Side-chain replacements in a nanobody designed against L-rhamnose mutarotase

The target was a bacterial L-rhamnose mutarotase.

Target sequence: MNRRFGQIIRLKPEGADAYIRYHSAVWKDVLDTIKQCHITNYSIYHKDNILFAYFEYAGNDFEGDMDKMAADPETQKWWAVVKPLMEPIETRNANEFWADMEEIFHLD

Starting nanobody, numbered sequentially along the chain: QVQLVESGGGLVRTGGSLRLSCAASGSDAFIALAKWYRQAPGLQREWIATIAAGGRHEYASSVEGRFTGSRENEETVYLYLNNLEPEDTAVYYCEVDLFDSPRTYWGQGTQVTVSS

Co-folded model of the target and the binder:
């Protein structure tokens, strides 16, 4: 059974166009790393400088796969260029960048 | 392949102005971030300006108020050098990140010489 994640964050107004532009052609090794870490059905939606992300995890060791992703040099460079364009929401948990959302409905 | 070309250097008198250009060429090469550096003879390379597609432009204190960066379009960034002094004599370089590539590109540099 895949784990489901819903996450929310804001874009800085001055960074929104660049963020969207970066995601029109995500770097190949970033995409490969996401797949190798068993992330599937990954979508990011944008409206009014709000980002909503949905993804599923199909692996057996989530913490281990996230450590593997964080260790990838091209992923680190990708984060260095995209994270400054974003602004965490005020109601996030203290250790979050993207804020986790509660799943309130699911249908298979 | 992407090529990066700096231009606009030259010889100018004290108090003069120059416009440096940093242009990326190649298929669909668009500048996401440009940083300007300079290197005077016998000194280490010094960061002087950051020109970003998003966020603020930033300047080193040594040039703030005299140098201004701008984006002409997605392929070209300018650095305007005003009120030049002999101490501004250096080779000026731009370093760019593009939207579609993880690589960082450097130009070959353009010489700025400020005479008394």
């Amino acid at each position: 059974m895949n784990r489901r994640f819903g996450q929310i964050i804001r874009l800085k107004p001055e960074g929104a166009d660049a963020y969207i532009r970066y995601h029109s052609a995500v770097w190949k090794d970033v995409l490969d790393t996401i797949k190798q870490c068993h992330i599937t059905n990954y979508s990011i939606y944008h409206k009014d400088n709000i980002l909503f992300a949905y993804f599923e995890y199909a692996g057996n060791d989530f913490e281990g796969d996230m450590d593997k992703m964080a260790a990838d040099p091209e992923t680190q460079k990708w984060w260095a260029v995209v994270k400054p364009l974003m602004e965490p929401i005020e109601t996030r948990n203290a250790n979050e960048f993207w804020a986790d959302m509660e799943e309130i409905f699911h249908l298979d | 392949q992407v090529q990066l070309v700096e231009s606009g250097g030259g010889l100018v008198r004290t108090g003069g102005s120059l416009r440096l250009s940093c242009a990326a060429s190649g298929s669909d090469a668009f500048i996401a971030l440009a940083k300007w550096y300079r290197q005077a003879p016998g000194l280490q390379r010094e960061w002087i300006a950051t020109i970003a597609a998003g966020g603020r432009h930033e300047y080193a204190s040594s040039v703030e108020g005299r140098f201004t960066g701008s984006r002409e379009n997605e392929e070209t960034v300018y650095l305007y050098l005003n009120n030049l002094e002999p101490e501004d004599t250096a080779v000026y370089y731009c370093e760019v990140d593009l939207f579609d590539s993880p690589r960082t590109y450097w130009g070959q540099g353009t010489q700025v010489t400020v005479s008394s």

All structures and binding outcomes described here were predicted by computation, and none was measured.

(1) Together, A53W and P102F probably impaired binding severely, according to the prediction, and the starting design remained the reference. In that design, binder Ala53 in CDR2 grazed target Ala18, while Pro102 in CDR3 rested against target Trp27 and Glu74 and formed a backbone hydrogen bond with target Lys77. With both aromatic replacements the nanobody could not be placed reliably, and neither could be blamed individually.

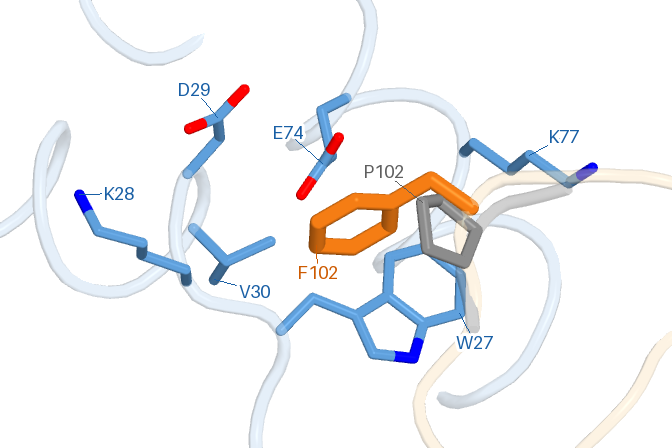
P102F overlaid on the reference pose near target Trp27, Glu74 and Lys77, with the old side chain gray, the new one orange and target residues blue. In every panel, a dashed line is a polar contact in that particular model; some don't hold up in repeat predictions, and the text doesn't count them.

(2) Against the target, R56L made for a worse predicted binder. Binder Arg56 in CDR2 had no consistent partner, whereas leucine lay against target Glu14. The new contact may have been a poor exchange, since it put a hydrophobic group beside a carboxylate and removed a positive charge that could have attracted it from a distance.

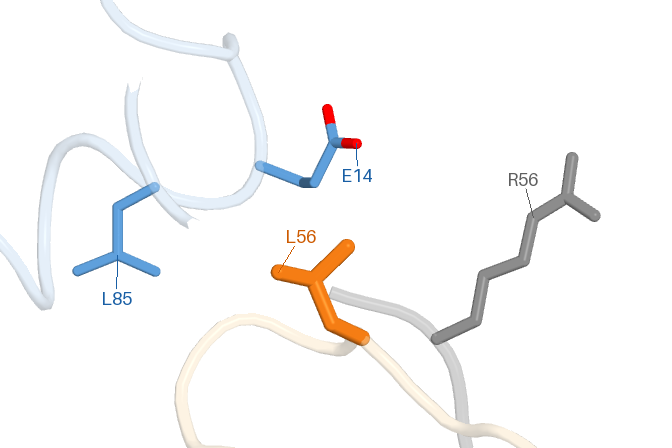
R56L with target Glu14 and Leu85.

(3) Predicted affinity after D97I was greatly reduced. Binder Asp97 in CDR3 had only brushed target Lys77, yet the isoleucine candidate had no dependable binding mode. So slight a contact did not explain the loss, although the aspartate may have supported the loop or complemented the lysine's charge.

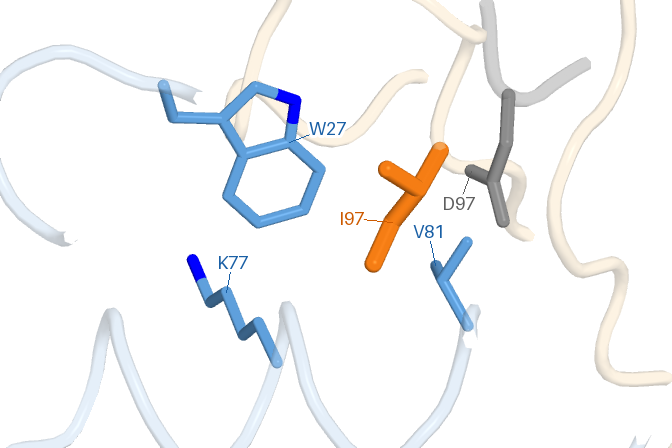
D97I with target Trp27, Lys77 and Val81.

(4) The S101L change seemed to hurt modelled binding badly. Binder Ser101 in CDR3 made only glancing contact with target Trp27, and with leucine the complex became uncertain. Crowding was conceivable, but this candidate could not distinguish added bulk from the loss of serine itself.

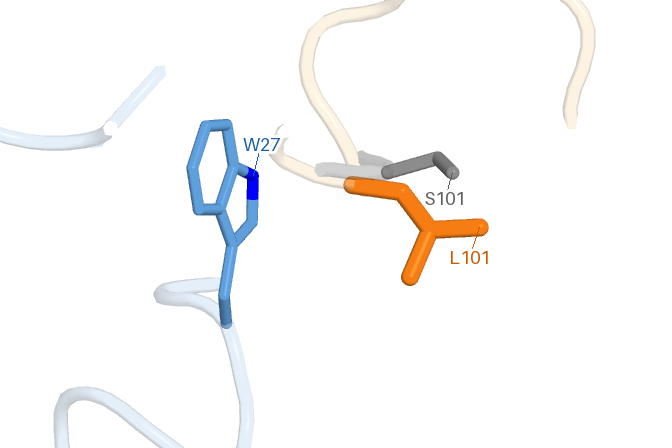
S101L overlaid on the reference pose beside target Trp27.

(5) The pair F99W and T104D was predicted to impair binding severely. In the reference CDR3, Phe99 nestled against target Ala18, Arg21 and Tyr22 and made a backbone hydrogen bond to target Trp27, while Thr104 hydrogen-bonded to target Lys77. The candidate gave no trustworthy arrangement, so the effects of the larger ring and the new charge remained unresolved.

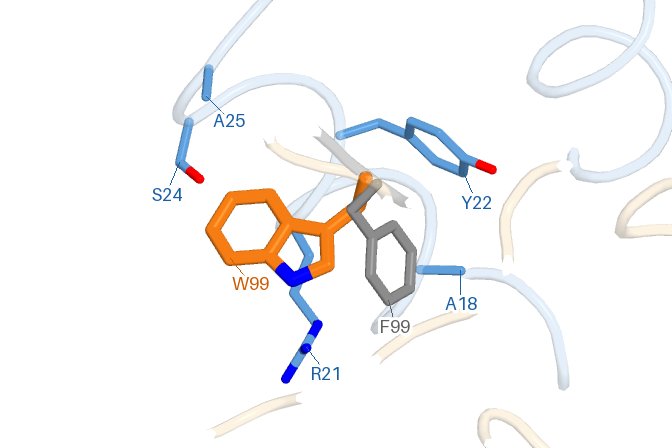
F99W with target Ala18, Arg21 and Tyr22.

(6) S101K made for a far worse binder in the computation. A long, positively charged side chain replaced the binder serine at the edge of target Trp27, and no reliable pose emerged. Lysine can associate favorably with an aromatic face, but there was no sign of that benefit here.

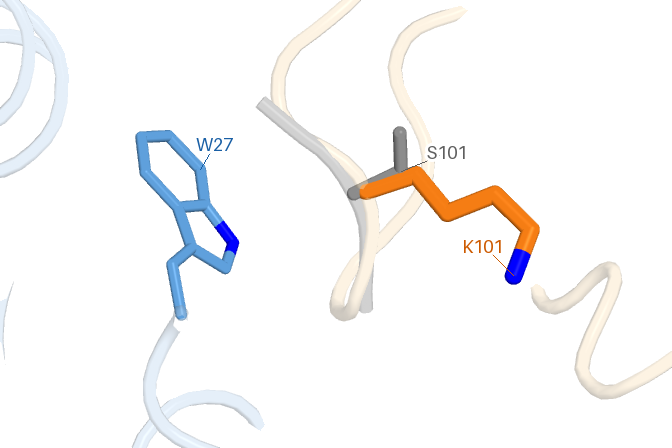
S101K beside target Trp27.

(7) Expected affinity after S101G fell sharply. Glycine removed the binder's small side chain near target Trp27 and also left the pose uncertain, so bulk alone could not account for the results at this position. Serine may instead have helped to shape CDR3, a role that its faint target contact would not reveal.

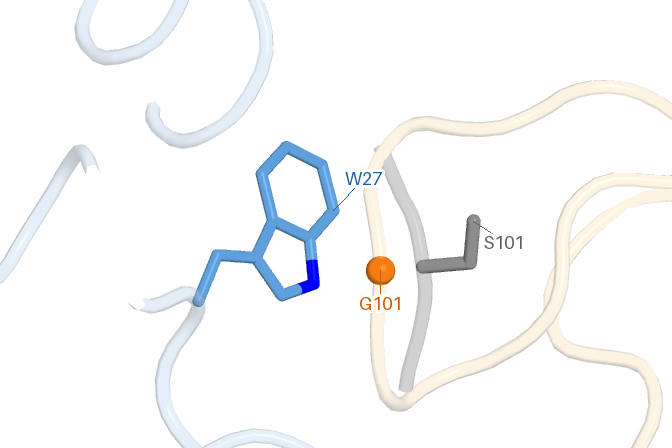
S101G beside target Trp27.

(8) The F99M change appeared to do considerable harm to predicted binding. Methionine kept the binder position hydrophobic, but the candidate could not be positioned with confidence. The patch formed by target Ala18, Arg21 and Tyr22 plausibly suited a flat, rigid ring better than a flexible chain.

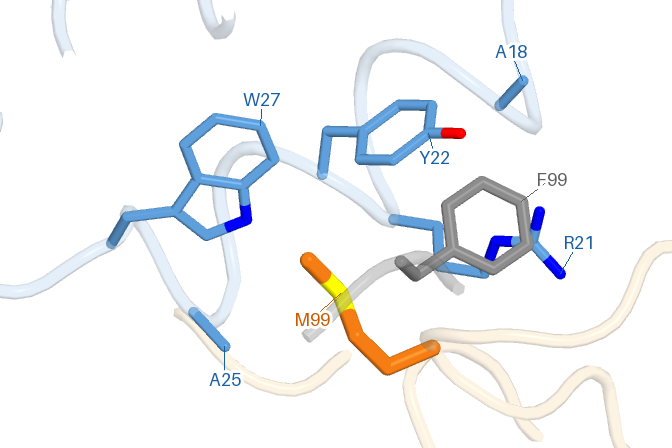
F99M with target Ala18, Arg21, Tyr22 and Trp27.

(9) Combining F99M with S101G was computed to weaken binding greatly. The binder lost both the ring that met target Ala18, Arg21 and Tyr22 and the serine next to target Trp27, and its placement was again unclear. Each replacement had been damaging alone, and any flexibility added by glycine did not rescue the methionine.

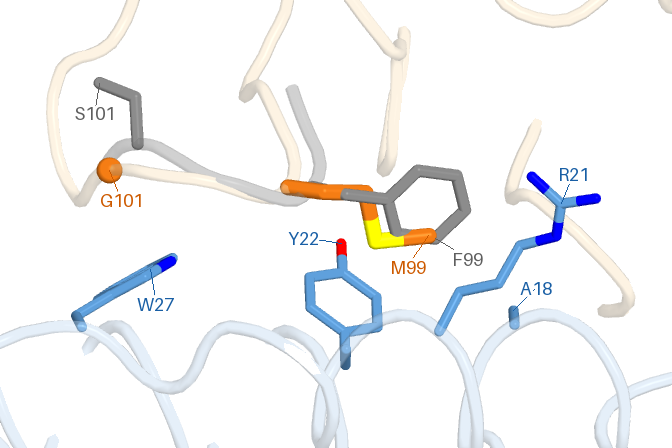
F99M and S101G with target Ala18, Arg21, Tyr22 and Trp27.

(10) Against the target, D28Y with G55Y made for a worse predicted binder. Binder Asp28 in CDR1 had no lasting target contact, and Gly55 in CDR2 only skirted target Glu14. Two tyrosines at these peripheral sites gave no well-defined complex, and the contacts did not show which was responsible.

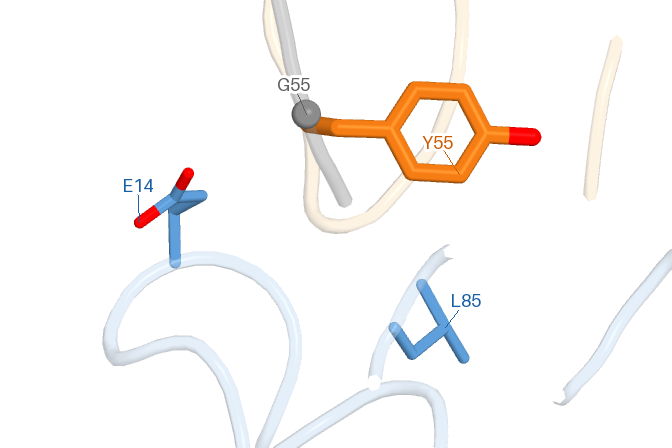
G55Y with target Glu14 and Leu85.

(11) Modelled affinity after D100Y and S101I was much lower. Binder Asp100 in CDR3 had formed a salt bridge with target Arg21, which neutral tyrosine could not reproduce, and the candidate lacked a credible pose. Losing that bridge may have contributed, but replacing binder Ser101, beside target Trp27, had already proved costly by itself.

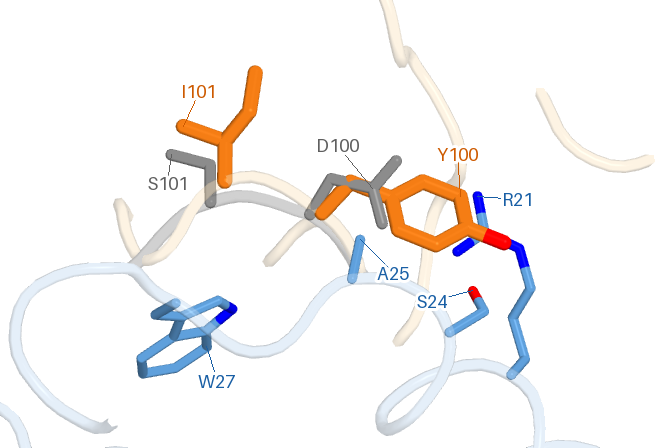
D100Y and S101I overlaid on the reference pose near target Arg21, Ala25 and Trp27.

(12) The P102M change seemed to hurt severely in the prediction. Binder Pro102 had fitted against target Trp27 and Glu74, whereas methionine left the binding geometry unsettled. Proline both restrains the backbone and offers a compact ring to aromatic neighbors, and either property may have mattered.

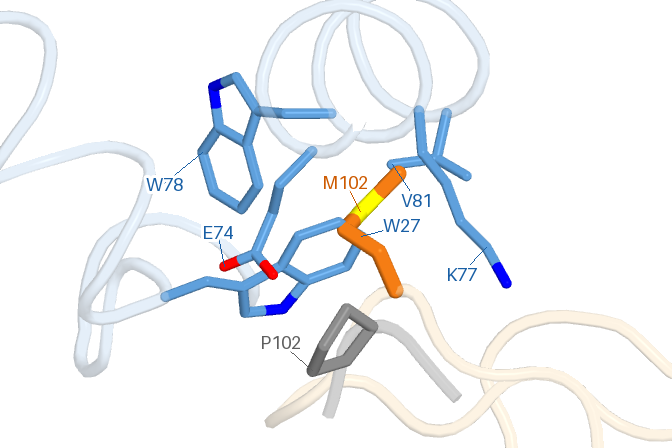
P102M overlaid on the reference pose near target Trp27, Glu74 and Lys77.

(13) D100W probably impaired binding greatly, as modelled. A bulky, neutral indole replaced the binder carboxylate that had paired with target Arg21, and no secure placement was found. Because binder Ser101 was untouched, this candidate pointed to a role for Asp100 itself, most likely through its charge.

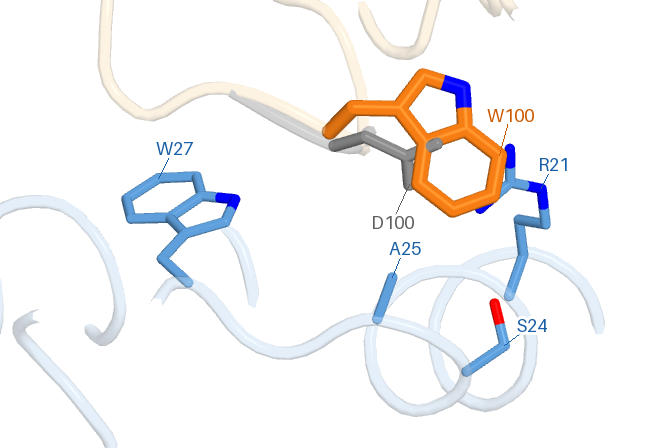
D100W overlaid on the reference pose near target Arg21, Ser24 and Ala25.

(14) Against the target, F30D made for a better predicted binder. Binder Phe30 in CDR1 had scarcely reached target Arg21, whereas aspartate settled against it and formed a salt bridge. An arginine's guanidinium group can engage more than one carboxylate, so binder Asp30 plausibly complemented Asp100. This candidate became the reference.

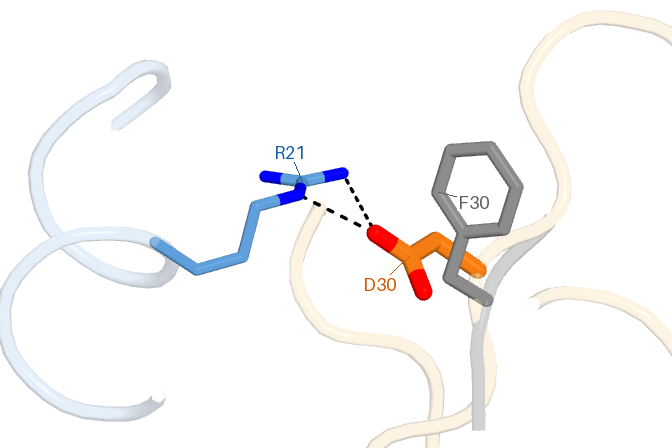
F30D beside target Arg21.

(15) Computed affinity after P102G was reduced relative to the new reference. Binder Gly102 kept the backbone hydrogen bond to target Lys77 but lost the contacts with target Trp27 and Glu74. Together with the methionine result, this suggested that proline's shape or rigidity contributed something beyond the hydrogen bond.

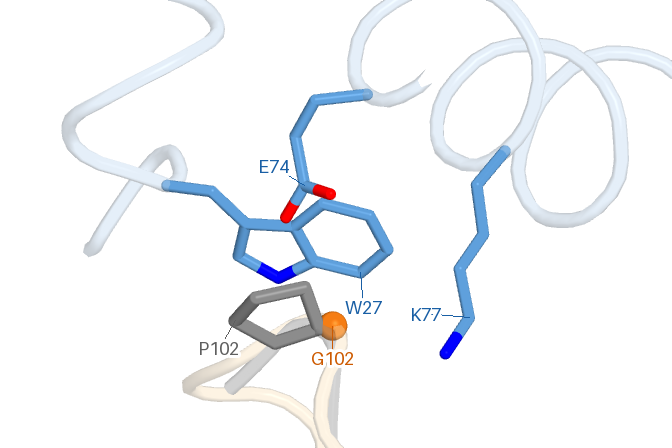
P102G with target Trp27, Glu74 and Lys77.

(16) The D100W change, now made with binder Asp30 present, again seemed to hurt predicted binding badly. Tryptophan lay against target Arg21 and Ala25, but the salt bridge from position 100 was gone, and binder Arg71 came close to the like-charged target Arg21. Aromatic contact apparently could not offset the poorer charge balance, and Asp30 did not make Asp100 dispensable.

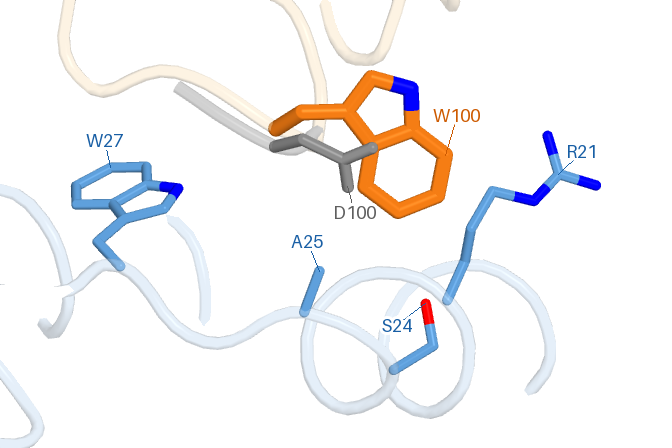
D100W with target Arg21, Ser24, Ala25 and Trp27.

(17) D30W was predicted to impair binding. Binder Trp30 still leaned on target Arg21 but could not form the aspartate's salt bridge. Both phenylalanine and tryptophan had now fared worse than aspartate here, which implied that charge pairing mattered more than aromatic surface.

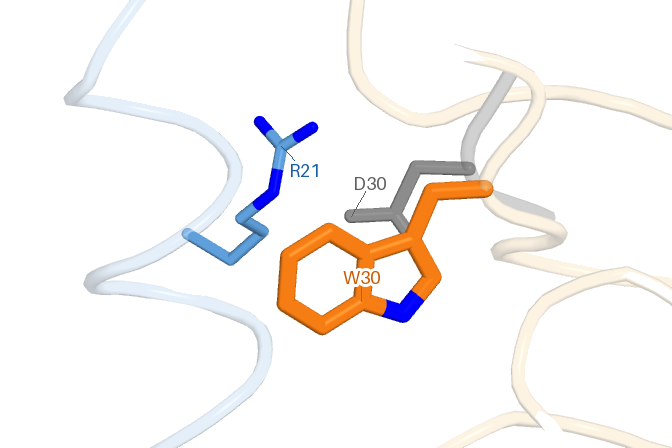
D30W beside target Arg21.

(18) F99Q with T104Y made for a far worse modelled binder, with no convincing pose. Glutamine substituted a polar amide for the binder ring facing target Ala18, Arg21 and Tyr22, while tyrosine replaced the small threonine bonded to target Lys77. The earlier F99M result made loss of the ring a plausible cause, but the two effects were not separated.

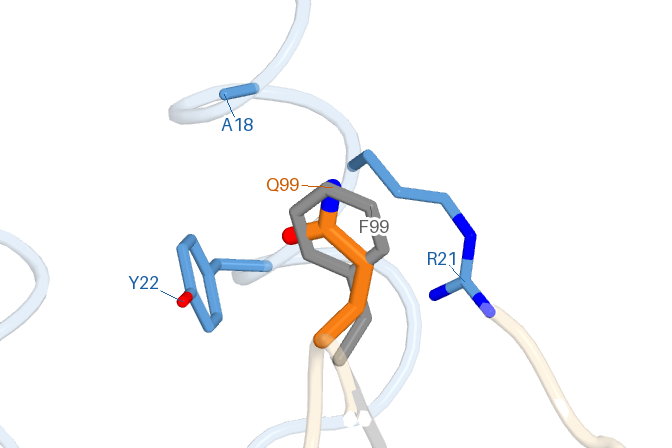
F99Q overlaid on the reference pose near target Ala18, Arg21 and Tyr22.

(19) Predicted affinity after L33I and R103E was improved, and both replacements were kept. Binder Leu33 in CDR1 had no regular target contact, whereas isoleucine lightly touched target Tyr22 and Val81. In CDR3, Glu103 only grazed target Lys77, as arginine had. A closer hydrophobic fit or a more favorable charge near the lysine could have helped, but neither replacement was tested alone.

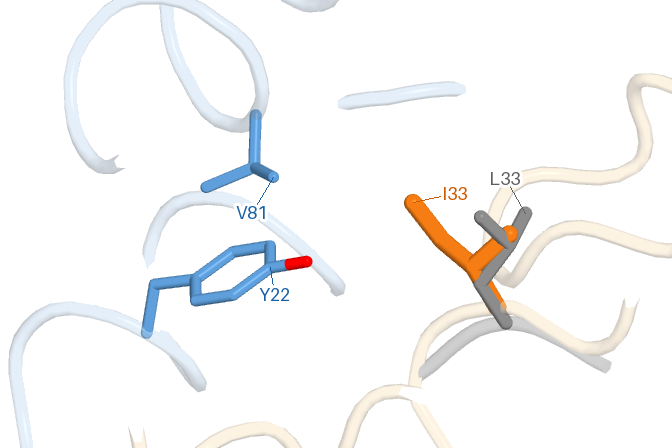
L33I with target Tyr22 and Val81.

The best design overall carried F30D, L33I and R103E. It was predicted to bind far better than the starting nanobody, and its interface was modelled with confidence.

Final sequence: QVQLVESGGGLVRTGGSLRLSCAASGSDADIAIAKWYRQAPGLQREWIATIAAGGRHEYASSVEGRFTGSRENEETVYLYLNNLEPEDTAVYYCEVDLFDSPETYWGQGTQVTVSS

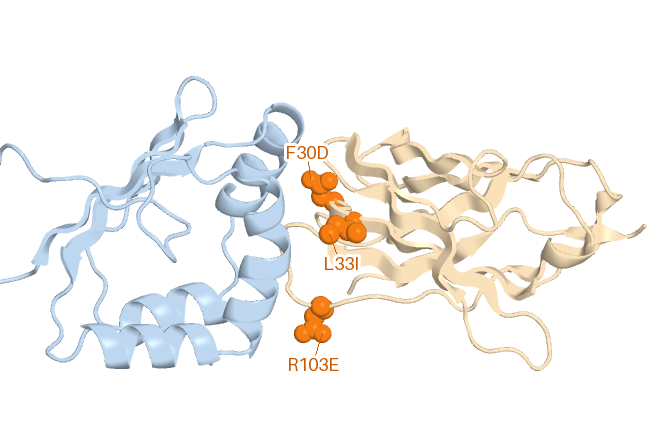
The whole final complex, with the target pale blue, the binder pale orange and the side chains that differ from the start as orange spheres.

The predictions favored a binder that preserved the core of CDR3 and matched the target's charges around it. That core called for phenylalanine at binder position 99, against target Ala18, Arg21 and Tyr22, and proline at 102, against target Trp27 and Glu74. These two also made backbone hydrogen bonds to target Trp27 and Lys77, respectively. Target Arg21 was best served by two short acidic side chains, binder Asp30 and Asp100, the latter also contacting target Ala25. Binder Ala32 against target Tyr22 and binder Thr104 bonded to target Lys77 completed the interface, although Ala32 was never varied and Thr104 never alone. At the margins, binder Ile33 and Glu103 were favored as a pair.

The predictions argued against trading either salt-bridging aspartate for an aromatic residue, or the rings of binder Phe99 and Pro102 for flexible residues. They also favored keeping binder Arg56, Asp97 and Ser101, where every replacement tried lowered expected affinity even though the original residues made little or no steady contact with the target.